# A minibinder against bacterial L-fucose mutarotase

The binder covers a surface of L-fucose mutarotase made mostly of loops: one presenting a tyrosine among acidic residues, another rich in proline, and the chain's C-terminal tail.

Target sequence: MLIGISPVIGPELLDTLFRMGHGDEIVLADAFFTGDSLNSRVIRADGLRIPALLDGILALINLDSYVEHPVIMMQPVPGDELDLSVERAYREVIDRRWPGTPPTERMERFAFYERTKKVFAVVMTGETVKYGNIILKKGVIPV

Starting binder, 74 residues: GPSPYENASPEERDKLVAILERRLERAKASPNPEGAVRQLRLIRARMRADLRYMRDDEGFREVLAEFEEFLASQ

The two are predicted to dock like this:
């Protein structure tokens, strides 16, 4: 337990967040996501839900200010319903931590999978909501 | 680390300028003005650091001037 670091941030996730370069991305994945099949760096957070992880992570990193959409979620497949309360819960955290963050981009499912292959790391969580996956692009914190 | 804009194309620079203008307009309309101003100050600091690569880009200099003017009024 470290002063100033949320208890949801384990040592592997902390190390990962530190090592990410500016512009690197991280996926927070729901429990149904096949992260191990898509990326070689997978962090387990099976007992945690994404809103709590978001709050802990966004206390430690900024979001990229030089891109139009530093926050990406998956577009539902045609004909499938989307529970808008999921994004609302995530945006409550994001907008509190980093006011002025642009709207979430909704990315088509297979494009999202291809993007996941290129991100710095995937955090597998215990989140059980449908379409709960989110990509964050790390920004610059001027010193 | 090196700035991604040290070798940016004119198209990449124009896209960045458009993004920064949208960031400023979003902040002006924000329901959380104190938080939005803090965010703009961080963006301005990054823009100032990148100015050495963008000095000859009139659009970048103009949007930075807009950030400076708005923030000075806060």

All structures and binding changes here come from computation, not from experiment. Each variant is built on the incumbent, the best design so far, and compared with it.

## Target Y66 and the proline-rich loop

Predicted affinity after Y5M: improved. Binder position 5, in the N-terminal loop, rests against target Y66 as either residue. The contacts do not explain the gain, though flexible methionine may fit the ring more easily. Y5M joins the incumbent.

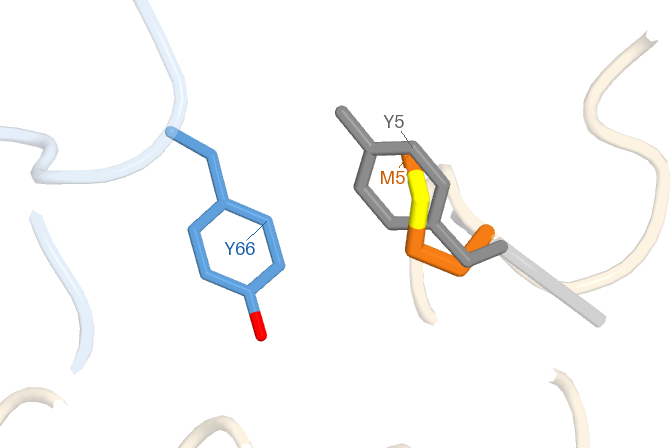
Y5M beside target Y66, with the old side chain gray, the new one orange and target residues blue. Dashes in these pictures mark polar contacts in a single prediction; the text counts only contacts that most of the models share.

For the Q39S variant, modelled binding stays about the same. On binder helix 2, glutamine lies against target W98, whereas serine hydrogen-bonds to the backbone of P99. One contact seems to offset the other, and the incumbent stands.

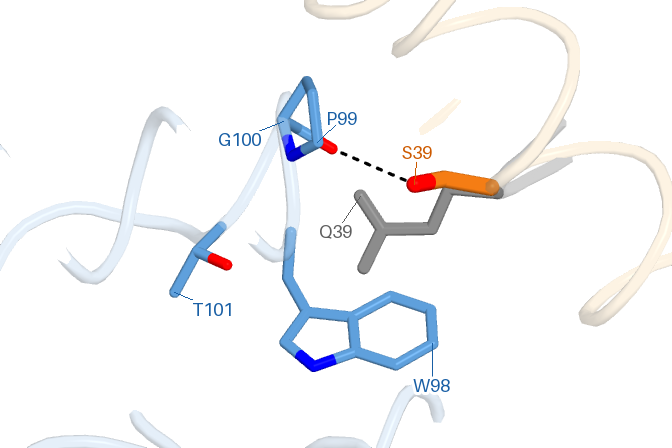
Q39S with target W98, P99, G100 and T101.

R26F leaves a weaker binder in the prediction. Arginine on helix 1 lies along target G100 and P102, and phenylalanine touches both plus P103. The extra contact does not help, perhaps because this backbone-rich patch suits a flexible, polar side chain. R26 stays.

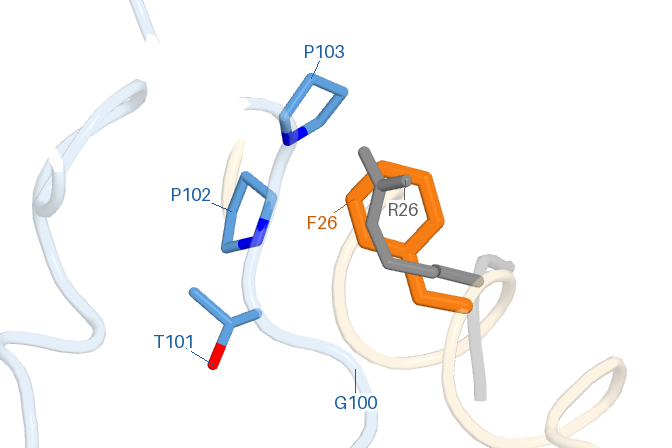
R26F with target residues G100 to P103.

## Around target D64, S65 and Y66

Computed affinity after L16M + R46F: sharply reduced. Binder R46, on helix 2, forms a salt bridge with target D64, hydrogen-bonds to S65 and lies against Y66 and V140. Phenylalanine keeps only V140, adding I141 and P142. On helix 1, M16 only grazes the Y66 ring that leucine rested on. Either loss could matter.

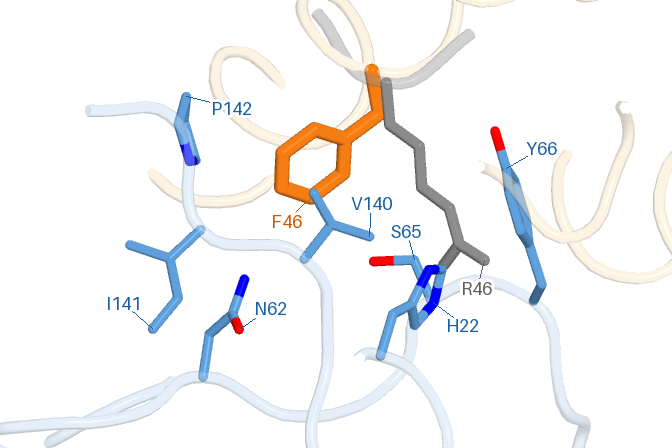
R46F with target N62, S65, Y66 and V140 to P142.

For L20Q + R46Q, binding is expected to deteriorate. Binder Q46 retains target S65 and Y66 but has no charge to pair with D64. On helix 1, position 20 trades packing on Y66 for a hydrogen bond to the S65 backbone. The new bond apparently cannot repay the lost ion pair and nonpolar cover.

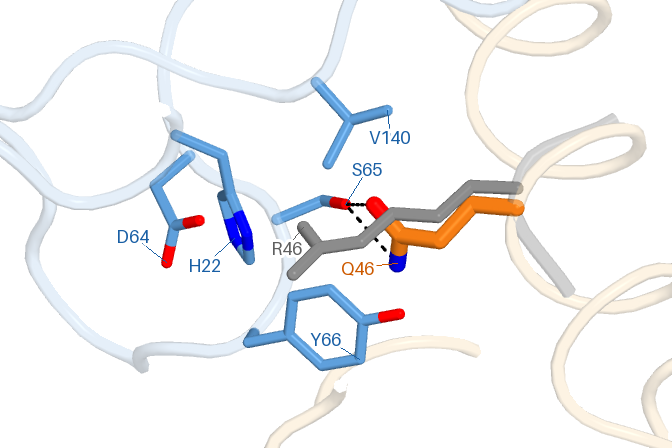
R46Q with target D64, S65, Y66 and V140.

L16F + N32D makes a much weaker binder in the model. Binder F16 still meets target Y66, while D32, in the loop after helix 1, nearly loses asparagine's contact with P99. These modest shifts hardly explain so large a drop; ring bulk or the new charge may contribute.

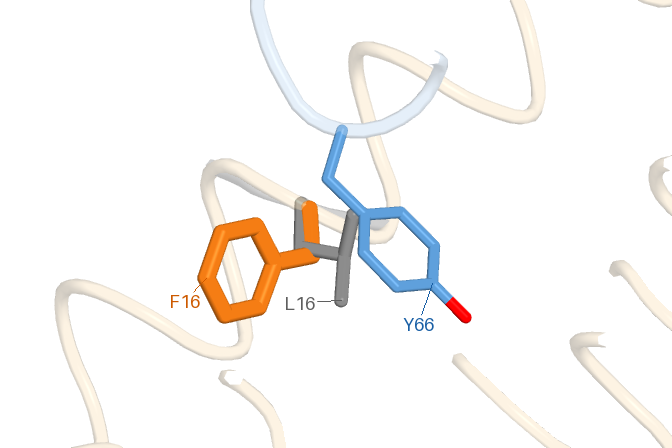
L16F beside target Y66.

## Along target W98 to P103

Predicted affinity after R26A + N32F: reduced. Binder A26 no longer reaches target G100 and P102, and F32 has no steady contact where asparagine touched P99. Binder R23 also loses its hydrogen bond to the D64 backbone. A looser hold on the proline-rich loop is a plausible cause.

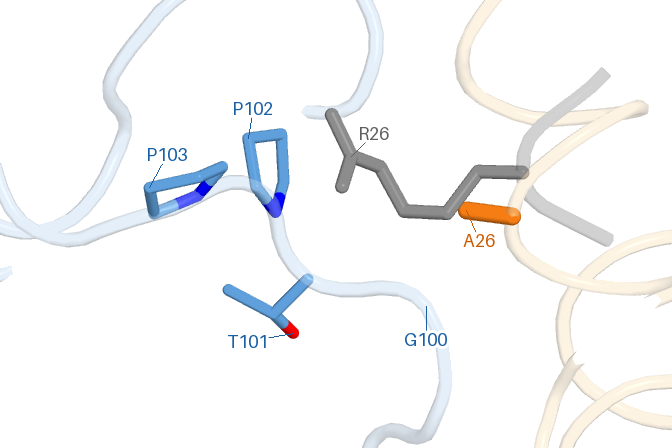
R26A with target residues G100 to P103.

For R23S + L42F, modelled binding improves. Serine on helix 1 gives up arginine's bond to the target D64 backbone and its contacts with S65 and P102. On helix 2, F42 touches W98 and P142, as leucine did. Binder R38 now meets W98 and Q39 bonds to the G100 backbone, although R46 loses its bond to S65. The binder may be settling toward the proline-rich loop, but neither change can be credited alone. Both enter the incumbent.

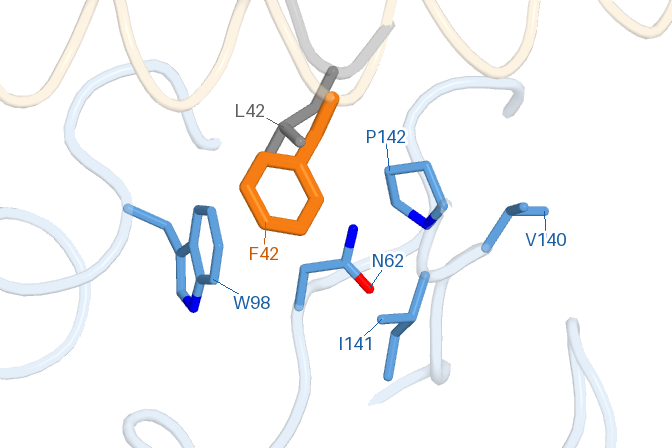
L42F with target N62, W98 and V140 to P142.

Q39S + F42V yields a stronger binder by prediction. Binder V42 keeps target W98 and P142 with less bulk. S39 touches W98 and P99, and the backbone hydrogen bond moves from G100 to P99. Binder S23 now bonds to the G100 backbone, while S30 and A36 reach P99. Since Q39S alone was neutral in an earlier background, the gain may need the two smaller residues together, letting the loop nestle closer. Both are carried forward.

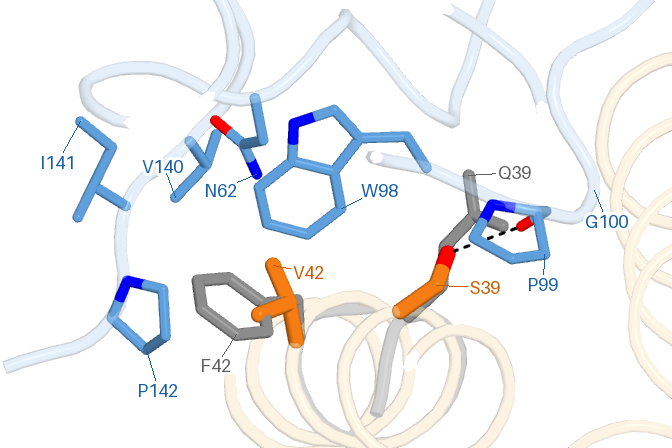
Q39S + F42V with target N62, W98 to G100 and V140 to P142.

## Across the Y66, R96 and P142 patches

Computed affinity after L16R + A36T: reduced. Binder R16 stays against target Y66 and adds a bond to the S65 backbone, but the salt bridge from binder R46 to D64 disappears, as does A45's contact with P142. On helix 2, T36 scarcely meets P99, where alanine fitted. The larger side chains may disturb the seating at both patches.

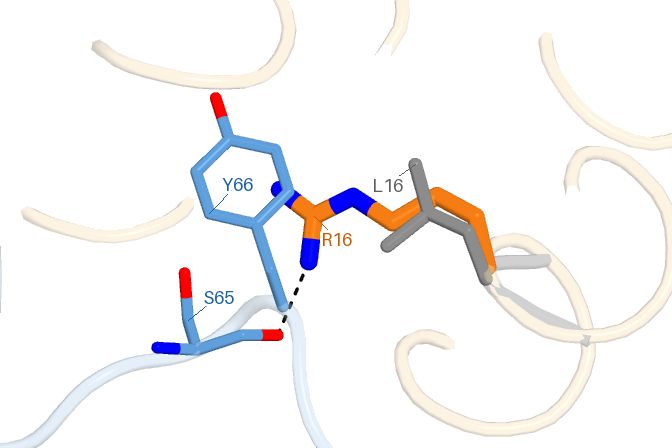
L16R with target S65 and Y66.

For L16S + N32H, binding is predicted to weaken. Binder S16 replaces packing on target Y66 with a hydrogen bond to its backbone. N32, which in this incumbent bonds to the backbone of target R96, becomes a histidine that merely leans on that residue. Both exchanges could be costly.

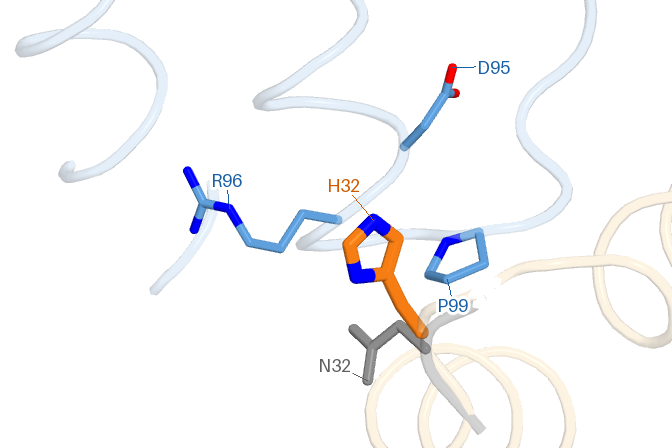
N32H with target D95, R96 and P99.

V42I + S73A leaves an about equally good binder in the model. Binder I42 keeps target W98 but not P142, and S39 loses its packing on P99, while R46 regains its bond to S65. Position 73, on helix 3, has no steady target contact either way. The small shifts seem to cancel, and neither change is kept.

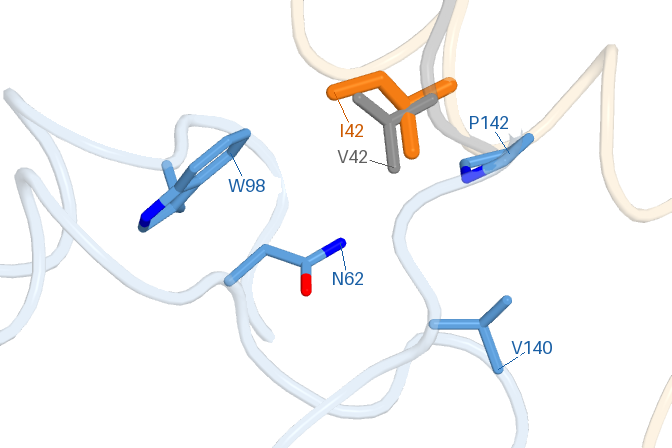
V42I with target N62, W98, V140 and P142.

Predicted affinity after M5E + R46T: greatly reduced. Binder E5 leaves target Y66, and T46 keeps none of arginine's contacts with D64, Y66 or V140. The whole binder shifts, also losing the contacts of L20 with Y66, S23 with G100 and S30 with P99. Removing two supports of Y66 together probably unseats it.

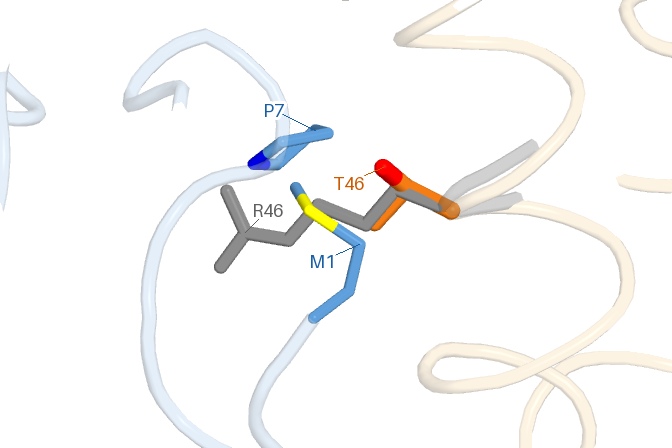
R46T, with the old binder laid onto the new pose and target M1 and P7 drawn.

## The periphery and target P99

For D56G, modelled binding is essentially unchanged. This binder loop position makes no steady target contact as either residue, which fits the result. The incumbent keeps D56.

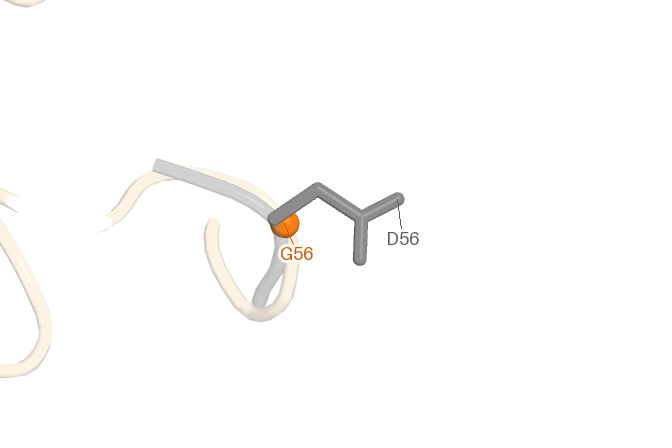
D56G, with no target residue near enough to draw.

L16I + S39V gives a weaker binder in the prediction. Binder I16 still touches target Y66. V39 retains W98 but, lacking a hydroxyl, loses the bond to the P99 backbone along with the packing there. The contacts of binder S23 with G100, S30 with P99 and N32 with R96 also vanish. This suggests that serine helps seat the whole loop, though L16I may share the blame.

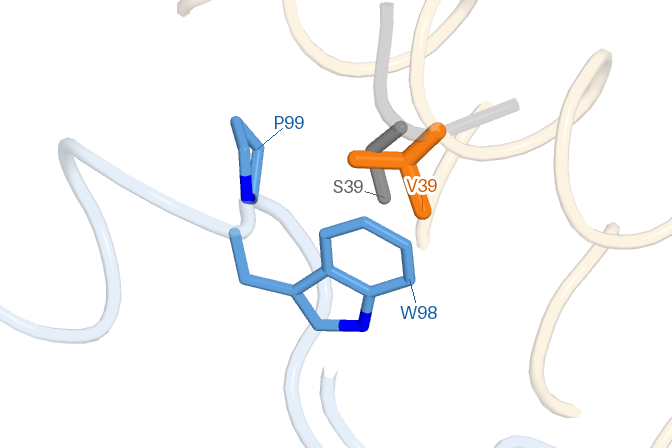
S39V with target W98 and P99.

Computed affinity after S30T: about the same. Either residue at this binder loop position touches target P99, although binder A36 loses its own P99 contact in the variant. The added methyl brings no evident benefit, so S30 stays.

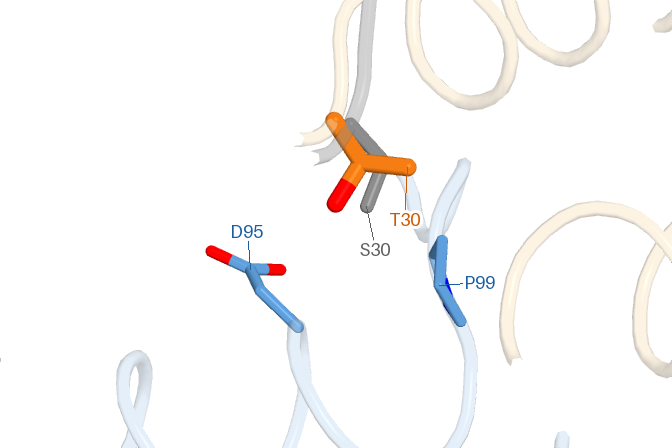
S30T with target D95 and P99.

## What the target wants

The best design carries Y5M + R23S + Q39S + L42V and is predicted to bind far better than the start.

Final binder: GPSPMENASPEERDKLVAILERSLERAKASPNPEGAVRSLRVIRARMRADLRYMRDDEGFREVLAEFEEFLASQ

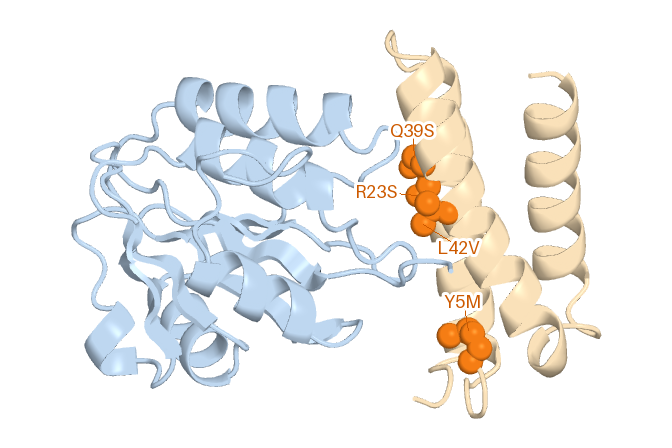
The final complex, target pale blue and binder pale orange, with side chains that differ from the start as orange spheres.

The predictions favor nonpolar cover for target Y66 from binder M5, L16, I19 and L20, with D50 supplying a hydrogen bond. They also favor arginine at binder position 46, which pairs with target D64 while lying against Y66 and V140. Every variant replacing L16 or R46 fares worse, though each includes a second change.

Along target R96 to P102, the preference is for compact residues and hydrogen bonds to the backbone: binder S23 and the longer R26 to G100, S39 to P99, and N32 to R96. Small S30 and A36 sit against P99. Binder position 42 suits a modest hydrophobic side chain such as valine, touching target W98 and P142.

The predictions argue against an aromatic at binder position 26 and, less directly, against losing the charge at 46, making the residues that cover Y66 polar, or removing the hydrogen bonds at 32 and 39. Extra contacts alone do not ensure better predicted binding, and the changes tried away from the interface offer no gain.